The starting design is a 91-residue helical minibinder against a YdhG-like domain-containing protein from Leptospira.

Target sequence: MYLFSFIPIPTFIMSSEIYHYIDSQSSIRKERLLSLRTWLIDTFPGIQESMKYKMPTYQLDENWISFASQKNHISIYLCRPDSLKELKKKFPTLLFGKACLNVRDKDSFPLKVIQSSIRSALKPKAKLRIPNEKAESRRKSISKKLFETKSAYRKK

Starting design: GEDDENATEEERAERRAYLETLIELLFLLLDAYLEETAGNPEIYAEVRAGKTELRMLYAAMVVNLDQGESTAPIVAAVEALLEEIERVLAR

Folding the sequences together gives this model.
């Protein structure tokens, strides 16, 4: 009988692009990225892994998160930046960008709280959809503004 | 092309401002389309997928700006997304 046994985490077959991306990282970043990847695959059945815009990206329906390895840190981008609110409160010395958490190589990696933020961002959001009778008028106004914006930009 | 290598600082700033405006307007447009297509599950799902893609493009813009990379490919991708949505809605 095993008193404390390692249960192997099921390996999900990585695309060659994502494998190369993670494998090329420093030891600390590789460890951090793999720990998040393994947890995502294990925790969210049906999560889709792909390389989007040069970032490993994990999608569940309309929700997503992405990783970026930068000069001195990794960035974790979330489809709902508000999900970082608790992390900001508990770890105010971590760096935050517009839609991301930045973890420098020298920072501690508060994995459980990061996982909580990701879970919040990937949570299905049930929104009761009520038709808006003015939607067509609003759409036409926005379409006109888009056309004008593109036209102004393309003028020399 | 390699427009970004030859672009002035002013031209890069103009492109950035255009991209930000384009993304903002496209978010508003997609929200309006979601309201219009609420009764058509197939079209609604495709518009939702488009909104998800736009959120990723916003993140890609931020990454490129942080890394000093060109935003021109992001502009092209956002414009292509708009065209794809319009094709979906024309069906």
């Amino acid at each position: 009988m095993y008193l404390f046994s390692f249960i192997p985490i099921p390996t999900f077959i990585m695309s060659s692009e994502i494998y190369h991306y993670i494998d090329s990282q420093s030891s600390i970043r590789k460890e951090r990225l793999l720990s998040l990847r393994t947890w995502l695959i294990d925790t969210f059945p049906g999560i889709q892994e792909s390389m989007k815009y040069k970032m490993p990206t994990y999608q569940l329906d309309e929700n997503w998160i992405s990783f970026a390895s930068q000069k001195n840190h990794i960035s974790i981008y979330l489809c709902r930046p508000d999900s970082l609110k608790e992390l900001k409160k508990k770890f105010p010395t971590l760096l935050f960008g517009k839609a991301c958490l930045n973890v420098r190589d020298k920072d501690s990696f508060p994995l459980k709280v990061i996982q909580s933020s990701i879970r919040s961002a990937l949570k299905p959001k049930a929104k009761l959809r009520i038709p808006n009778e003015k939607a067509e008028s609003r759409r036409k106004s926005i379409s006109k503004k888009l056309f004008e914006t593109k036209s102004a930009y393309r003028k020399k | 092309g390699e427009d970004d290598e030859n672009a002035t600082e002013e031209e890069r700033a103009e492109r950035r401002a255009y991209l930000e405006t384009l993304i903002e307007l496209l978010f508003l447009l997609l929200d309006a389309y979601l309201e219009e297509t609420a009764g058509n599950p197939e079209i609604y799902a495709e518009v939702r997928a488009g909104k998800t893609e736009l959120r990723m493009l916003y993140a890609a813009m931020v990454v490129n700006l942080d890394q000093g990379e060109s935003t021109a490919p992001i502009v092209a991708a956002v414009e292509a997304l708009l065209e794809e949505i319009e094709r979906v809605l024309a069906r």

Two binder helices form most of the interface. Helix 2 lies along a helix near the target's C terminus, setting Y18, L25, L28 and L29 against the target's surface from R139 to Y153. Helix 3 crosses the target's strands, with binder M56 nestled among target K52, Y53, T57, Q59 and W64. All structures and effects described here are model predictions, untested by experiment.

Each trial modifies the parent sequence, meaning the best design so far, and is compared with it.

## Trial 1: L29M, M56I, A60I

With L29M in helix 2 and M56I and A60I in helix 3, the design is far less likely to bind, by the model. In the parent sequence, L29 meets target R139, I142 and L146, while M56 and A60 share target Y53. The variant cannot be placed reliably. Branched isoleucines may fit poorly around Y53, but no single substitution can be blamed, and none is kept.

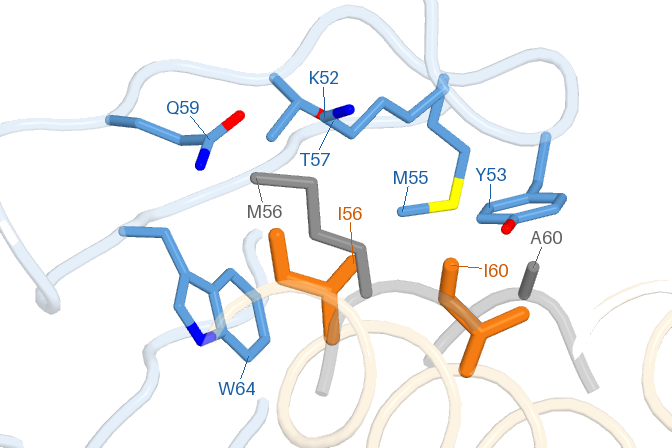
M56I and A60I near target K52, Y53, Q59 and W64, with old side chains gray, new ones orange and target residues blue. Only one of the repeated predictions is pictured each time, with dashes for its possible hydrogen bonds; a bond that most other predictions lack is treated as absent in the text.

## Trial 2: L82Y

L82Y, in helix 4, is predicted to be harmless. Leucine only grazes target L146 and K150, whereas tyrosine rests against L146, and binder E83 gains a salt bridge to K150. The added contact brings no clear advantage, so the parent sequence stays.

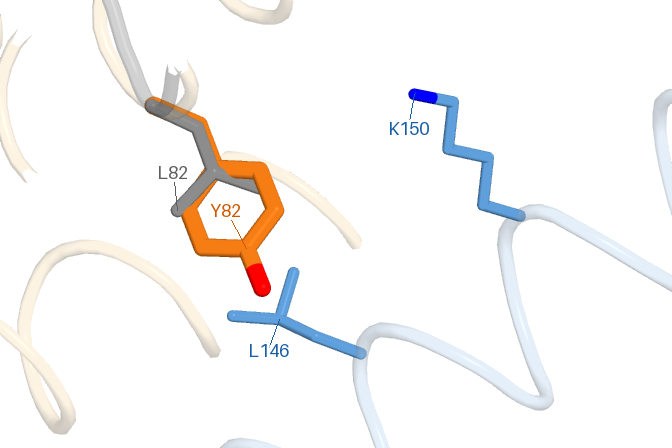
L82Y beside target L146 and K150.

## Trial 3: A32Y

The helix 2 substitution A32Y is computed to be unfavorable and is dropped. Alanine sits against target R139, and with tyrosine the model finds no dependable binding arrangement. There is probably too little room between the helices for an aromatic ring.

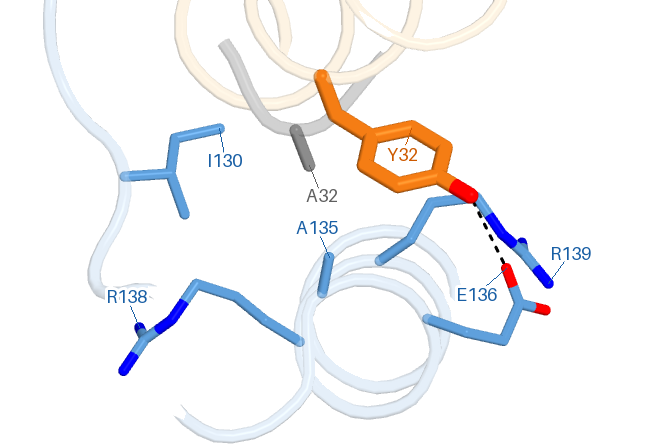
A32Y among target I130, A135, E136, R138 and R139.

## Trial 4: E14I, E36L, V62W

Combining E14I and E36L in helix 2 with V62W in helix 3 leaves predicted binding about the same. I14 makes fuller contact with target Y153, and W62 trades a glancing touch on target Y77 for packing against target K98. L36 loses the salt bridge to target R139 but still lies against A135, E136 and R139. That bridge may be dispensable, or the other substitutions may offset its loss. The parent sequence is retained.

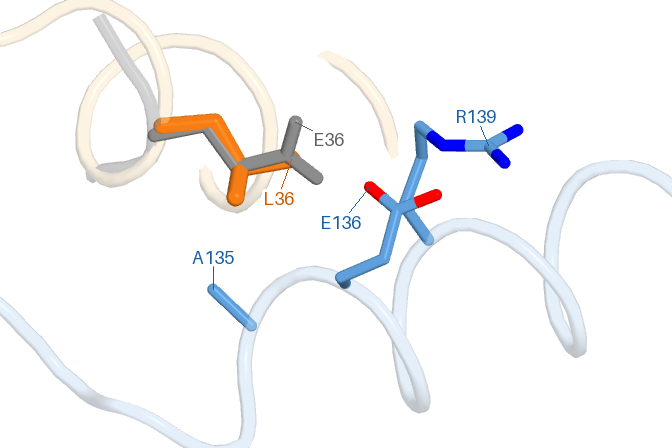
E36L with target A135, E136 and R139.

## Trial 5: E36D

E36D is predicted to weaken binding. The shorter aspartate preserves the salt bridge to target R139 and the contact with A135, but no longer packs against target E136 or R139. Charge alone therefore seems insufficient here, and glutamate, with its longer reach, remains.

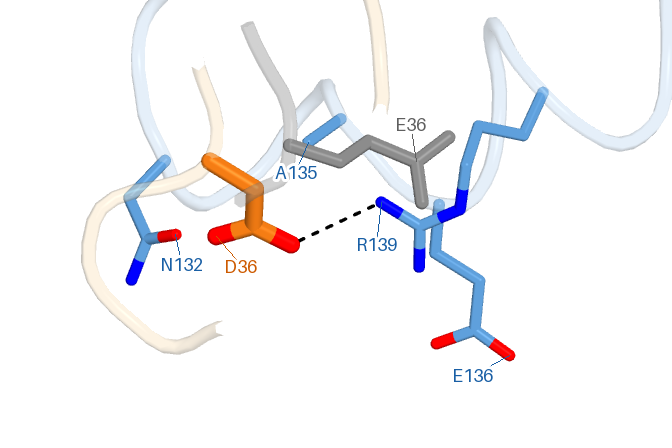
E36D with target N132, A135, E136 and R139.

## Trial 6: E36W

At the same position, E36W is predicted to be harmful and is not kept. Tryptophan lies against target P131 and E136, giving up A135 and R139. The variants at this site suggest a need for a medium-length side chain that touches both A135 and E136, as glutamate and leucine do. Binder E35 also loses packing against target N132, but that happens without a net penalty in trial 4.

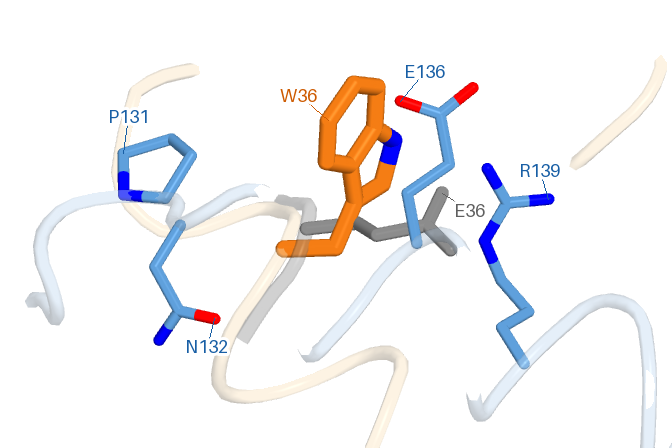
E36W near target P131, E136 and R139, with the old binder laid onto the new pose.

## Trial 7: Y18M

Y18M, in helix 2, makes the design less likely to bind, by the model. Tyrosine covers target T149, K150 and Y153, while methionine contacts A152, Y153 and K156, nearer the target's end. Binder L19 and L22 pick up contacts, but L29 loses target L146. The broad ring may help hold the two helices in register, and Y18 stays.

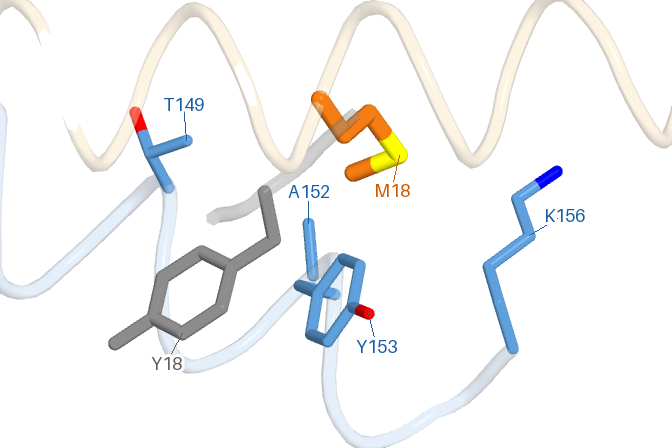
Y18M near target T149, A152, Y153 and K156, with the old binder laid onto the new pose.

## Trial 8: L25M

L25M, also in helix 2, is computed to be neutral. Both hydrophobic side chains lie against target K145 and L146, which probably explains the tolerance. Binder T21 loses touch with target T149, and binder E36 with target A135, at no evident cost. The starting design remains the parent sequence.

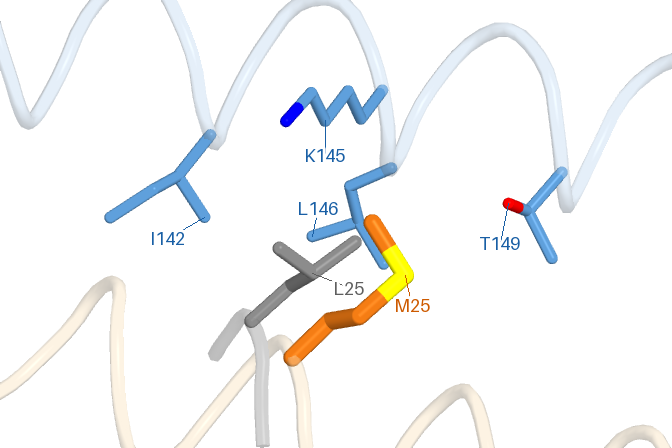
L25M among target I142, K145, L146 and T149.

## Trial 9: V62D

V62D, in helix 3, is predicted to strengthen binding greatly. Valine scarcely reaches target Y77, whereas aspartate packs against it and forms a hydrogen bond. A carboxylate is a good acceptor for a tyrosine hydroxyl, and the tryptophan of trial 4 makes no such bond.

Elsewhere, binder L25 gains target I142, the backbone of binder A38 hydrogen-bonds to target R129, and binder Y44 bonds to the backbone of target L128. The new polar anchor may thus seat the whole binder better. This variant becomes the parent sequence.

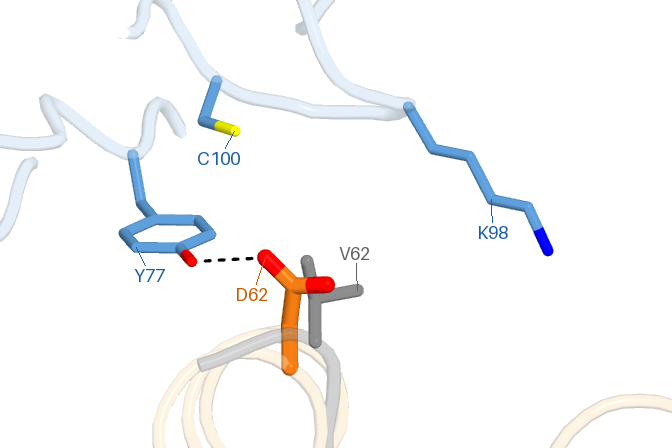
V62D with target Y77, K98 and C100.

## Trial 10: M56A, D62M, V63G

Together, the helix 3 substitutions M56A, D62M and V63G are computed to be highly unfavorable. In the parent sequence, M56 contacts target K52, Y53, Q59 and W64, D62 bonds to target Y77, and V63 fits against target M55, A68, Q70 and Y77. No trustworthy pose emerges for the variant, which is discarded. Removing two hydrophobic side chains and a hydrogen bond plausibly undermines this face, though their separate costs are unknown.

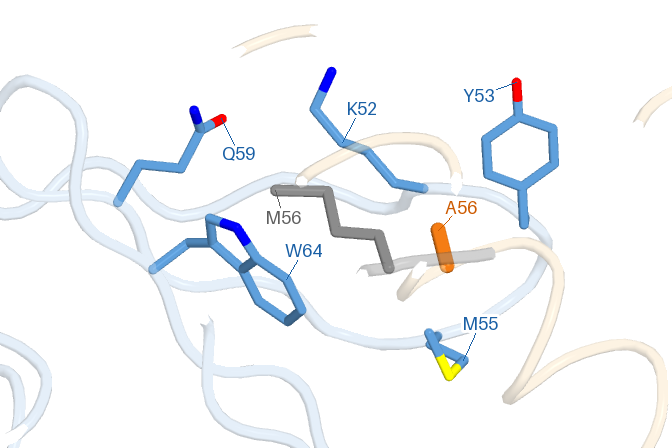
M56A among target K52, Y53, M55, Q59 and W64.

## Trial 11: R55Q

R55Q, in helix 3, has little predicted effect on binding. Glutamine keeps arginine's packing against target W64 and adds hydrogen bonds to W64 and the backbone of target C79. Losses elsewhere may cancel these gains: binder Y44 leaves target L128 and R129, and binder R48 loses its salt bridge to target E62. The parent sequence is unchanged.

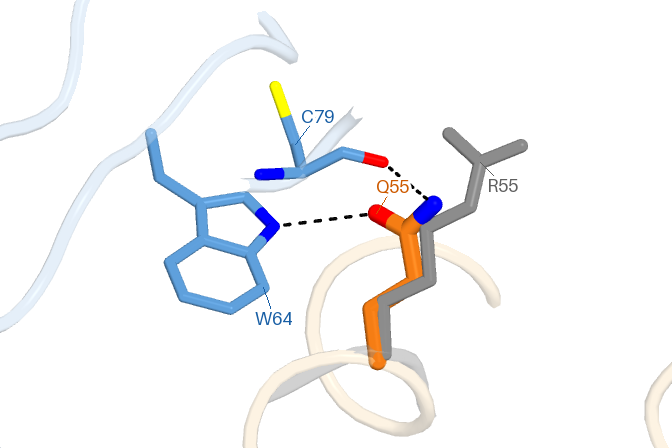
R55Q beside target W64 and C79.

## Trial 12: Y33A, R55Q, D66S

Y33A in helix 2, with R55Q and D66S in helix 3, is predicted to be helpful, and all three are carried forward. Q55 again hydrogen-bonds to target W64, while the smaller A33 and S66 largely withdraw from target R139 and Q70, respectively.

Binder L29 gains target S143, binder T52 bonds to the backbone of target E62, and binder R48 is no longer close to the like charge of target K127. Since R55Q alone is neutral, the benefit seems to need at least one of its companions, perhaps through a shift in overall fit.

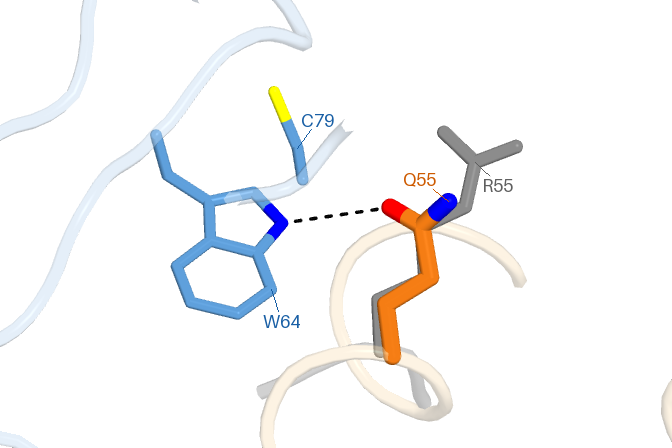
R55Q with target W64 and C79.

## Trial 13: T21L

With T21L in helix 2, the design is about as likely to bind, by the model. Threonine and leucine both touch only target T149, so the extra hydrophobic surface finds no new partner. T21 is retained.

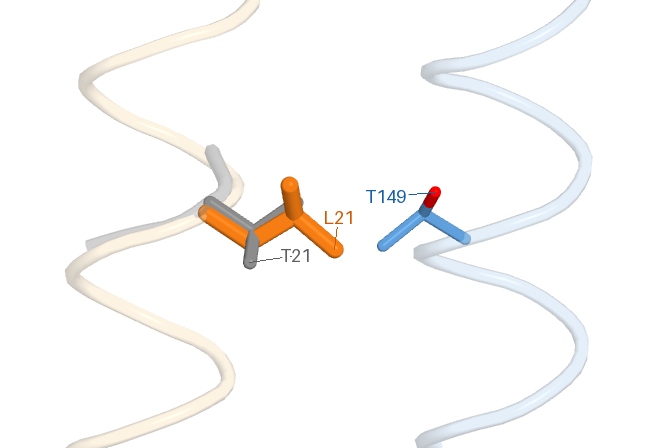
T21L beside target T149.

## Trial 14: E53R

The helix 3 charge reversal E53R is predicted to be harmless. Glutamate forms a salt bridge with target K52 and both hydrogen-bonds to and packs against target Y53, while arginine makes no lasting contact. The contacts do not explain why this costs so little. The parent sequence keeps E53.

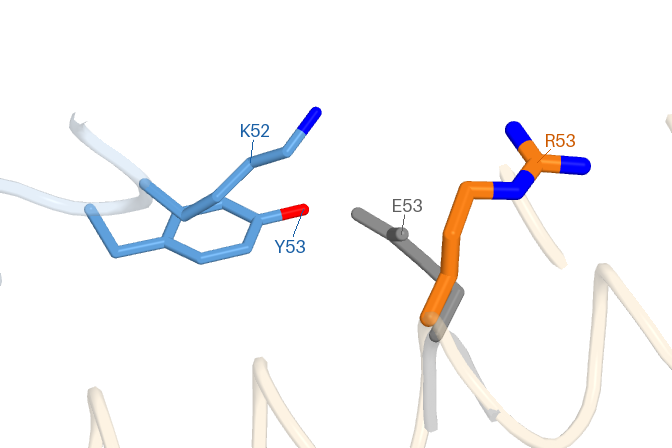
E53R near target K52 and Y53.

## Trial 15: A33E, E35V, Y58D

A33E and E35V in helix 2, with Y58D in helix 3, are predicted to weaken binding and are not adopted. E33 gains a salt bridge to target R139, and D58 replaces tyrosine's packing on target K98 with another. However, V35 touches target I130 instead of hydrogen-bonding to N132, and binder L29, E36 and A38 lose contact with target S143, E136 and R129, respectively. The new charge pairs apparently fail to repay these losses, though no substitution is tested alone.

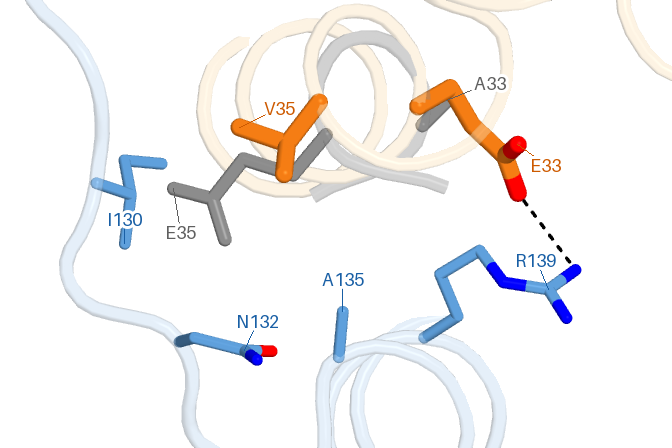
E35V and A33E with target I130, N132, A135 and R139.

## Trial 16: A7E, S66D, A77Q

A7E in a loop, S66D in helix 3 and A77Q in helix 4 are together computed to be neutral. Position 7 has no stable target contact either way. The restored D66 meets target Q70 and hydrogen-bonds to the backbone of target K71, and Q77 reaches target Y53, which alanine does not. These additions give no net advantage, so the parent sequence stands.

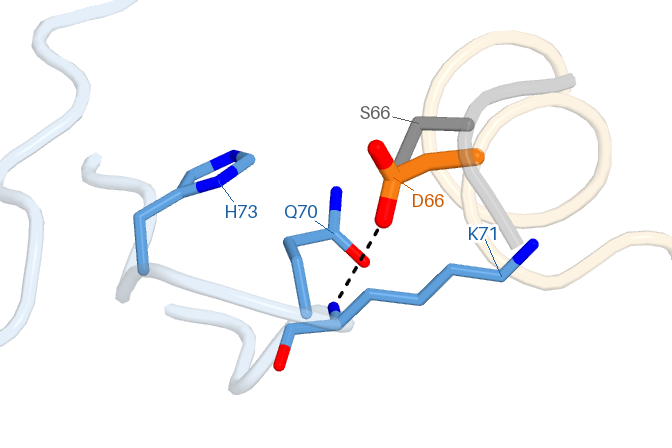
S66D near target Q70, K71 and H73.

## The final design

The best design is that of trial 12, which carries Y33A, R55Q, V62D and D66S. By the model, it is far more likely to bind than the starting design, and its interface is predicted with confidence.

Final sequence: GEDDENATEEERAERRAYLETLIELLFLLLDAALEETAGNPEIYAEVRAGKTELQMLYAAMDVNLSQGESTAPIVAAVEALLEEIERVLAR

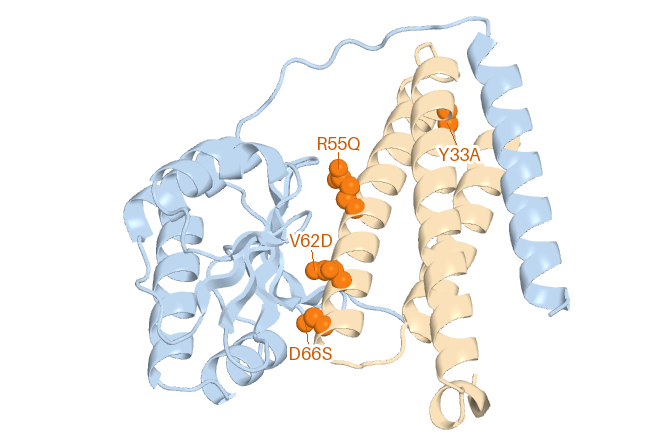
The final complex, with the target pale blue, the binder pale orange and side chains that differ from the start as orange spheres.

## What this target wants from a binder

Against the target's strands, the predictions favor a hydrogen-bond acceptor at binder position 62, where aspartate pairs with target Y77 and gives the clearest single gain. They also favor keeping the hydrophobic M56 and V63 and the small A60, although that evidence comes from combined substitutions. Binder Q55, A33 and S66 are favored as a set.

Along the target's helix, the predictions favor an aromatic ring at binder position 18, hydrophobic side chains at 25, 28 and 29, a small residue at 32, and glutamate or something of similar reach at 36. Positions 21, 53 and 82 tolerate the replacements tried. The predictions argue against bulky rings at 32 or 36, shortening the side chain at 36, stripping the hydrophobic face of helix 3, and trading established packing and hydrogen bonds for extra salt bridges.